User: The target is an endoribonuclease L-PSP family protein from Alphaproteobacteria: MTNGRGLSPPFFVEGIMTITRIHSGGPYETKVGYCRAVVAGGFVHVAGTVGEGETVEDQCRAALETVRSALDRAGTSLANAVRVTYYLPDRAEFEPCWPILAAAFGDDPPAATMIECGLIDPKYRIEIEVTALAG

The starting binder is a nanobody: QVQLQESGGGLEQPGGSLRLSCATSGVTDNIRDIGWYRQAPGKQRELVATFLGDYKAAYADFVEGRFTISRDNAKNTVYLQMNGLRPEDTAVYYCHAFTYDDDTGKSESYWGQGTQVTVSS

Folding the sequences together gives this model.
């Protein structure tokens, strides 16, 4: 191994090897061992995000605003999203969110997946996971 | 707190037009989304049209180009111009505002009292 490692350690490029963690103070971050977002390797990985609200649309809006805020703190934006995954306990509730999602992502659409599955608390009706290019 | 007051509903013939208004007041600085939902008897409330973030407008598919959302910021009022009305557009139309506070991460939804739109058959 060069340093490369015959000279290896000095070849580490600051920033490429750095992991930055963004915390939001949510009730489970310390308890479960996660943070709002991680910046590493040219990407921002935002934790799976739920929102409050009586309707799935309101929960979707709240989750997206939390994701947007995390991306802003990381120096990037939803326009740089490259992957999004949606988790819904009821697949029929995805379509009511389409206008919201189209407006949030439609100009610069990421690769997307939607999965029907249970969420950690039955009150949640959508969870959104986003990865974006770092700014 | 955000307060929302709708007006402009009424009875129309198929193919007719109505313009709904939603006056906003109170603490409006944190409004991110504002627009219109509707609820027909026995059905779930559904999005009709909304402004999302910085002036993007979104419409439900059933609108099919017939409705236009607009706003007058000087009057703190959002409008829904409804053209080509159909009997299936009969519903109570609600103004809805969504707020998000960047400092606290808290969000809230506010609803008006609703205005009835009836399209005769």
């Amino acid at each position: 191994m060069t340093n490369g490692r015959g000279l290896s350690p000095p070849f580490f490029v600051e920033g490429i090897m750095t992991i930055t963690r963004i915390h939001s103070g949510g009730p489970y971050e310390t308890k479960v061992g996660y943070c709002r977002a991680v910046v590493a390797g040219g990407f921002v990985h935002v934790a799976g995000t739920v929102g409050e609200g009586e309707t799935v649309e309101d929960q979707c809006r709240a989750a997206l605003e939390t994701v947007r805020s995390a991306l802003d703190r990381a120096g990037t934006s939803l326009a740089n999203a490259v992957r999004v995954t949606y988790y819904l306990p009821d697949r029929a509730e995805f379509e009511p969110c389409w206008p919201i999602l189209a407006a949030a992502f439609g100009d610069d659409p990421p690769a997307a997946t939607m999965i029907e599955c249970g969420l950690i608390d039955p009150k949640y009706r959508i969870e959104i996971e986003v990865t974006a290019l770092a700014g | 707190q955000v307060q929302l007051q709708e007006s402009g509903g009424g009875l129309e013939q198929p193919g007719g037009s109505l313009r709904l208004s939603c006056a906003t007041s109170g603490v409006t600085d944190n409004i991110r989304d504002i627009g219109w939902y509707r609820q027909a008897p026995g059905k779930q409330r559904e999005l009709v049209a909304t402004f999302l973030g910085d002036y993007k407008a979104a419409y439900a598919d059933f609108v099919e180009g017939r409705f236009t959302i607009s706003r007058d910021n000087a009057k703190n009022t959002v409008y829904l111009q409804m053209n080509g009305l159909r009997p299936e557009d009969t519903a109570v139309y609600y103004c809805h505002a969504f707020t998000y506070d960047d400092d606290t991460g808290k969000s809230e939804s506010y609803w008006g009292q609703g205005t009835q739109v009836t399209v005769s058959s």

Where do they meet?

Expert: Mainly on two helical stretches of the target: a charged one bearing D58, R61, E65 and R68, and a nonpolar one bearing P99, I100 and A103. Numbering is sequential along each chain, with no antibody scheme. All structures and binding effects here are computed, not measured.

User: Binder N30, in CDR1, has no stable target contact. Is N30G predicted to improve on the start?

Expert: No, they are roughly equal. Glycine makes no lasting contact either, and the start remains the baseline.

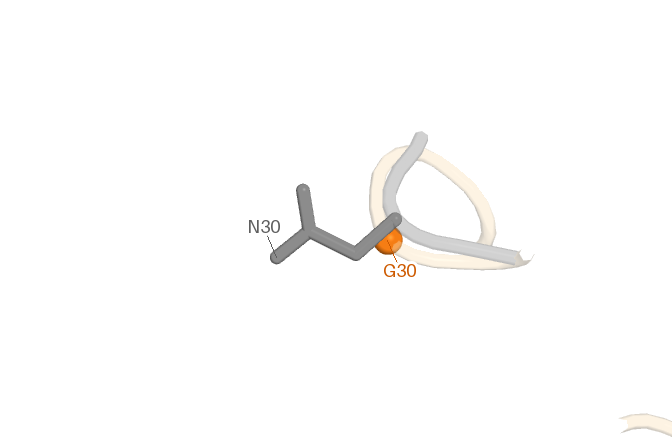
N30G, with the old side chain gray and the new orange; target residues, otherwise blue, are too distant to appear. Only one of the repeated predictions is pictured each time, with dashes for its possible hydrogen bonds; the description keeps to bonds found in a majority of the models.

User: Binder L52, in CDR2, rests against target I100 and A103. Is L52W predicted to bind less or more avidly?

Expert: Far more avidly, and it becomes the baseline. Tryptophan keeps both contacts, probably covering this nonpolar patch more fully. Binder Y100 gains a hydrogen bond to target T66, and binder D102 a salt bridge to target R68.

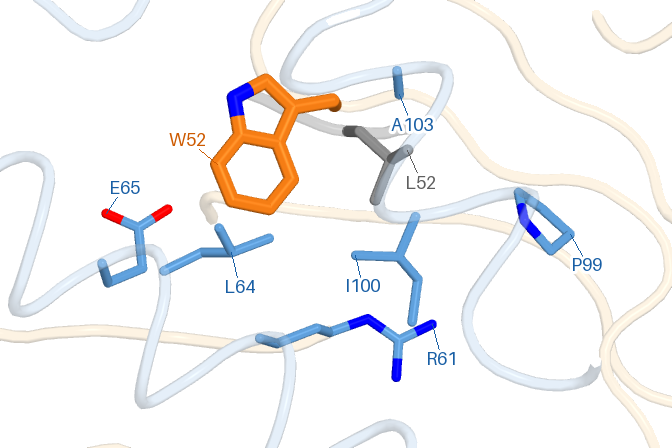
L52W beside target I100 and A103.

User: Binder F98, in CDR3, lies against target D58, R61 and A62. True or false: F98Y changes predicted binding very little.

Expert: False; it deteriorates sharply. No reliable pose emerges, so contacts cannot explain why. Perhaps the added hydroxyl lacks room.

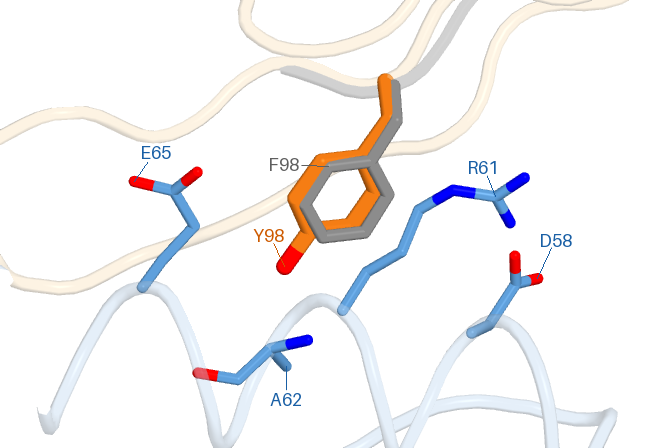
F98Y beside target D58, R61 and A62.

User: Besides F98's contacts, binder Y100 touches target E65 and T66, while binder E108 has no steady partner. Do F98W, Y100F and E108K together improve binding?

Expert: No, predicted binding is worse. W98 trades target D58 for E65, F100 loses the hydrogen bond, and K108 stays unengaged. No single edit can be blamed.

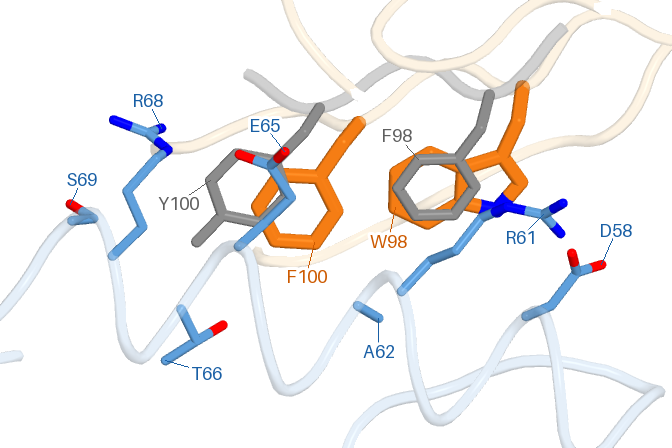
F98W and Y100F near target A62, E65 and T66.

User: Binder T50 only grazes target R61. Would swapping the baseline for T50R improve our design?

Expert: No, a large setback is predicted, without a dependable pose. A long, positive side chain may crowd or repel target R61.

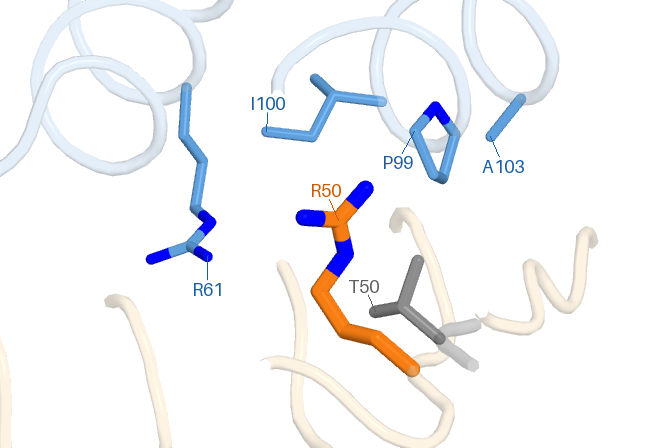
T50R near target R61 and P99.

User: Binder K56 touches target A103 and forms a salt bridge with target D107. Would K56R strengthen the grip?

Expert: Yes, modelled binding strengthens, and K56R joins the baseline. Arginine keeps those contacts, reaches target G106 and hydrogen-bonds to the backbone of target A103. Its broader charged tip probably serves several partners at once.

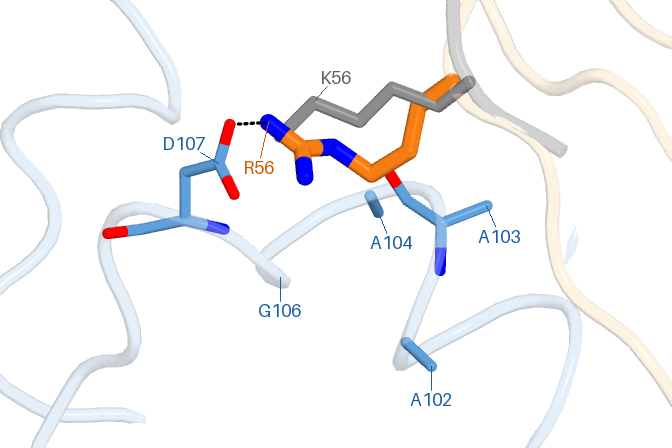
K56R beside target A103, G106 and D107.

User: Binder F98 now contacts target R61 and A62. Is F98G predicted to improve on the baseline?

Expert: No, it is a big step backward, with no trustworthy pose. Removing the ring plausibly leaves a cavity.

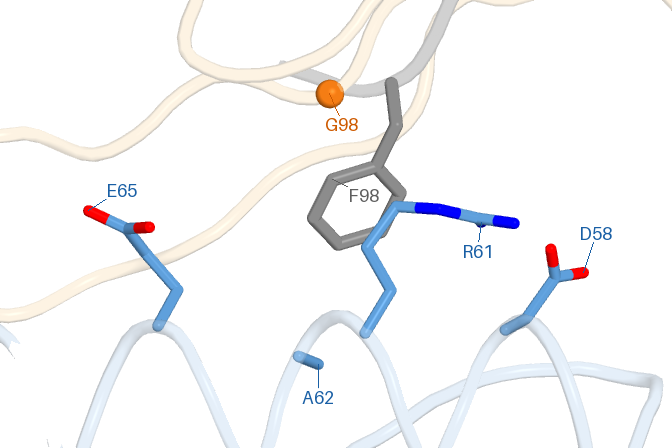
F98G beside target R61 and A62.

User: Binder S109 hydrogen-bonds to target D58. Is S109Y expected to bind less or more avidly?

Expert: Less avidly. Tyrosine leans on target G53 and D58 and bonds to the backbone of target E52, apparently a poor exchange for serine's bond.

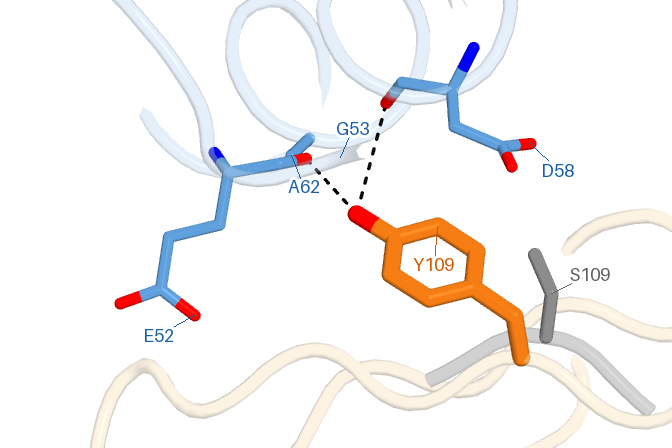
S109Y near target E52, G53 and D58.

User: Binder D102 forms a salt bridge with target R68. True or false: D102Q barely changes predicted binding.

Expert: False; it falls steeply. Glutamine hydrogen-bonds to target S69 instead, which probably cannot replace the charge pairing.

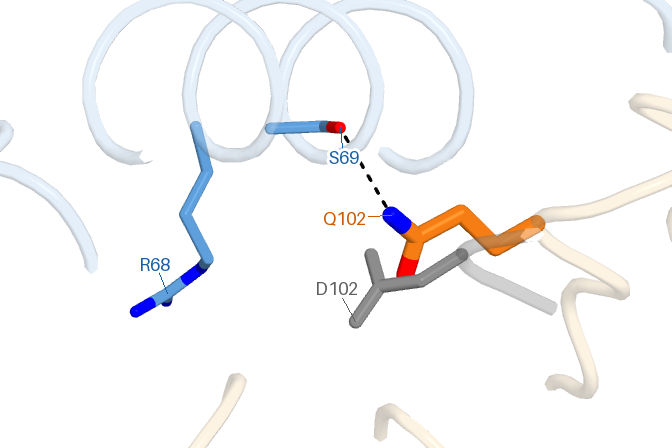
D102Q beside target R68 and S69.

User: Binder D29 has no steady partner, binder D33 pairs with target R61 near the like-charged E65, and binder Y100 hydrogen-bonds to target T66. Do D29F, D33F and Y100F improve binding?

Expert: Yes, predicted binding rises greatly, and all three enter the baseline. F29 remains unengaged, F33 lies against target R61, E65 and I100, and F100 against target E65 and T66. Binder W52 gains a hydrogen bond to target E65. Replacing repulsion with packing at position 33 may help, but no variant isolates it.

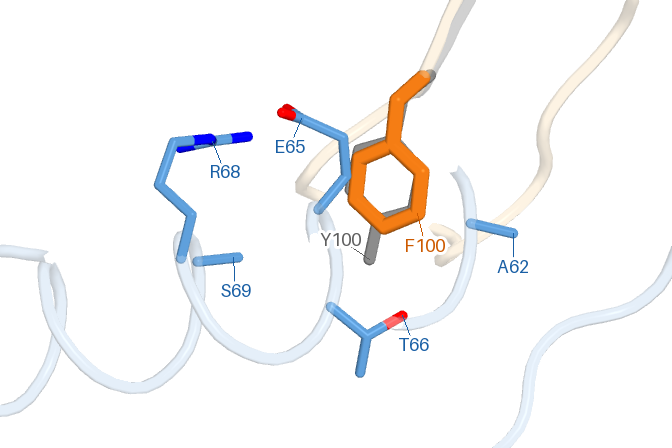
Y100F beside target E65 and T66.

User: Binder F98 sits against target D58, R61 and A62. Would switching to F98L be an improvement?

Expert: No, it is a major predicted setback. Leucine retains only target A62, suggesting that spanning this surface takes a flat ring.

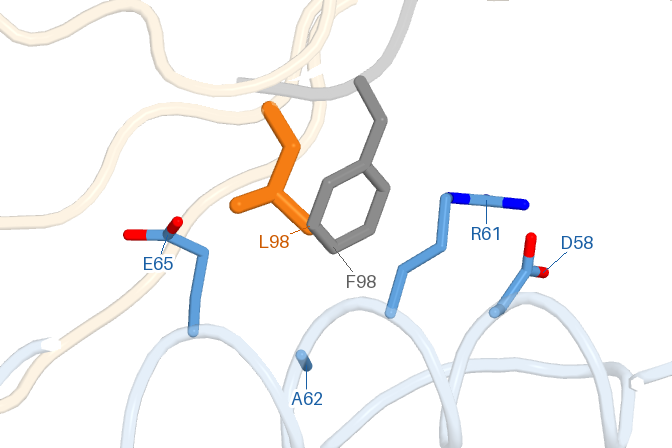
F98L near target D58, R61 and A62.

User: Binder A58 nestles against target P99, A102 and A103. Would A58F tighten the grip?

Expert: No, the modelled grip weakens. Phenylalanine touches the same residues, but binder L47 loses target I100 and binder T50 loses target P99. Its bulk may prop the surfaces apart.

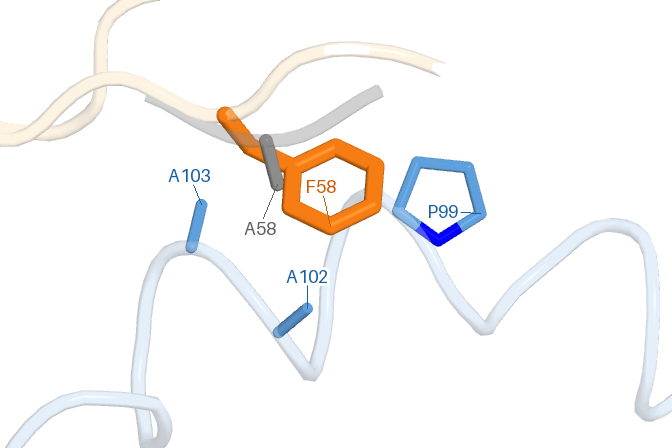
A58F beside target P99, A102 and A103.

User: With A58 on that patch, binder F100 touches target E65 and T66, and binder S109 bonds to target D58. Are A58T, F100L and S109N together a predicted improvement?

Expert: No, a long step backward. The pose shifts: T58 keeps only target A103, L100 trades target T66 for A62, and N109 still bonds to target D58. Their effects cannot be separated.

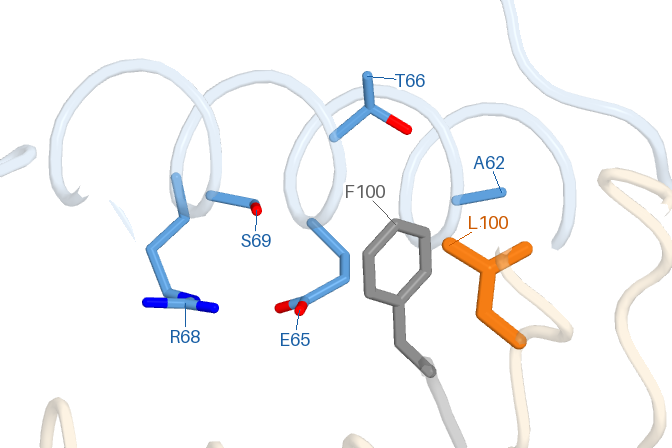
F100L near target A62, E65 and T66.

User: Binder R32 forms a salt bridge with target E65 and lies against the like-charged target R68. Is R32Y predicted to bind less or more avidly?

Expert: Far less avidly. Tyrosine touches both and hydrogen-bonds to R68, but losing the salt bridge seemingly outweighs any relief from repulsion.

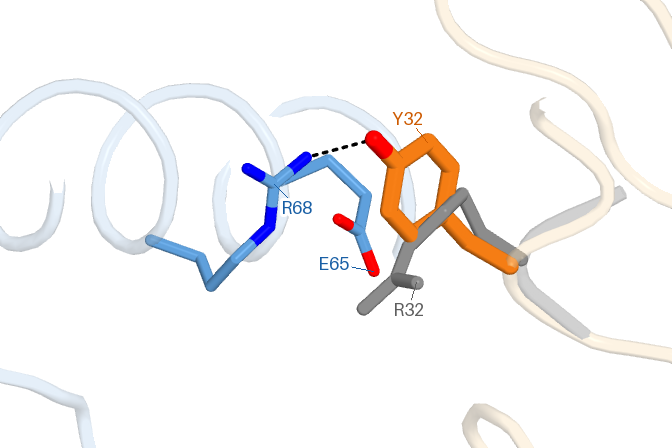
R32Y beside target E65 and R68.

User: Binder A58 still meets target P99, A102 and A103. True or false: A58M leaves predicted binding nearly unchanged.

Expert: False; it deteriorates greatly. Methionine keeps those partners, yet binder L47 and T50 lose the same contacts as with phenylalanine. Even a flexible chain seems too large here.

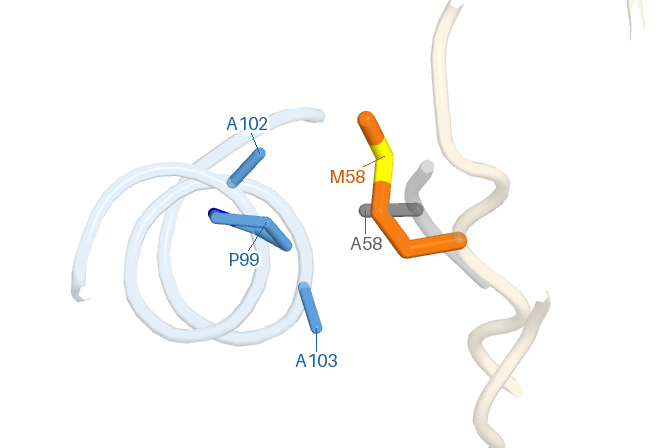
A58M beside target P99, A102 and A103.

User: Binder H96 touches target R61, as does binder F98, while A58 faces the nonpolar patch. Do A58Y, H96D and F98W improve binding?

Expert: No, computed binding is far worse. Y58 keeps alanine's partners, D96 has no stable contact, and W98 hydrogen-bonds to target D58. Crowding and the lost histidine contact could both contribute.

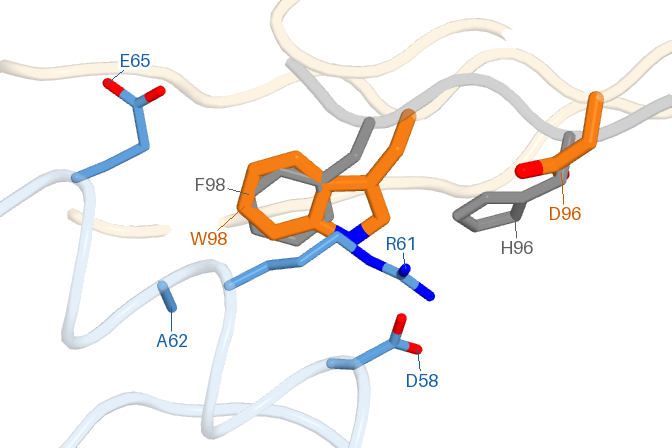
F98W and H96D near target D58 and R61.

User: Binder D102 pairs with target R68 but sits near the negative target D72. Would adopting D102L improve the baseline?

Expert: No, a setback is predicted. Leucine merely brushes target E65, R68 and S69. As with glutamine, the missing salt bridge is the likely cost.

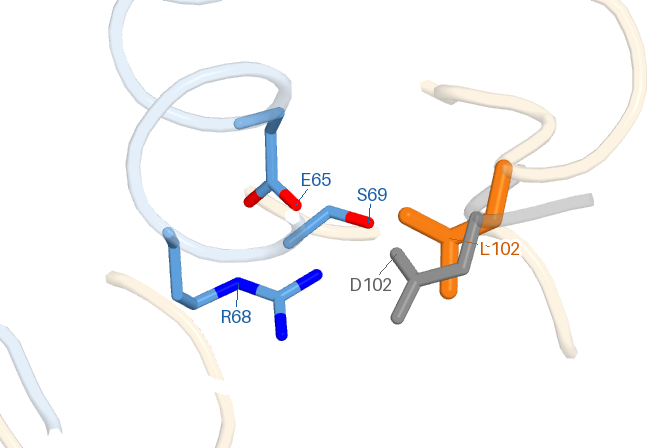
D102L near target E65, R68 and S69.

User: Binder R32 contacts target E65 and R68, binder T50 touches target P99, and binder S107 skims target E52 and A62. Would R32W, T50D and S107V strengthen the grip?

Expert: No, the predicted grip is much weaker, with no reliable pose to interpret. Losing arginine's charge would fit the R32Y result, though the other edits may matter too.

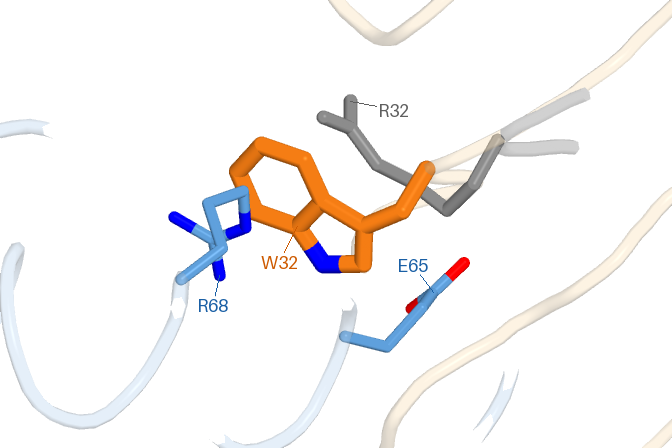
R32W beside target E65 and R68.

User: Which design is best overall?

Expert: The one carrying D29F, D33F, L52W, K56R and Y100F, predicted to bind far better than the start, with a confidently modelled interface: QVQLQESGGGLEQPGGSLRLSCATSGVTFNIRFIGWYRQAPGKQRELVATFWGDYRAAYADFVEGRFTISRDNAKNTVYLQMNGLRPEDTAVYYCHAFTFDDDTGKSESYWGQGTQVTVSS

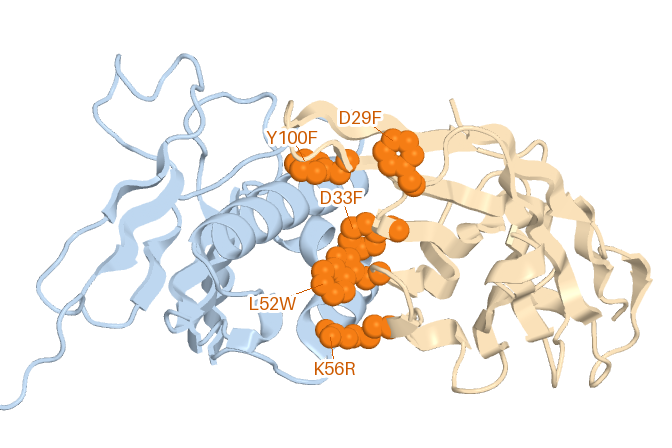
The final complex, with the target pale blue, the binder pale orange and the changed side chains as orange spheres.

User: What does this target want from a binder?

Expert: The predictions favor aromatic packing supported by matched charges. Binder W52, the clearest single gain, ends up against target R68, L78, A103 and A104 while hydrogen-bonding to target E65. Binder position 98 favors phenylalanine over target D58, R61 and A62, with tyrosine, leucine and glycine all faring much worse. Binder F33 and F100 line the same charged helix, though they improve the design only as a group with F29 and are untested alone.

Among the binder's polar residues, the predictions favor R32 facing target E65, D102 facing target R68, R56 reaching the backbone of target A103 and A104, and the small S109 bonding to target D58.

They disfavor bulk at binder position 58, arginine at 50, and neutral replacements at 32 or 102, even when those offer a new hydrogen bond.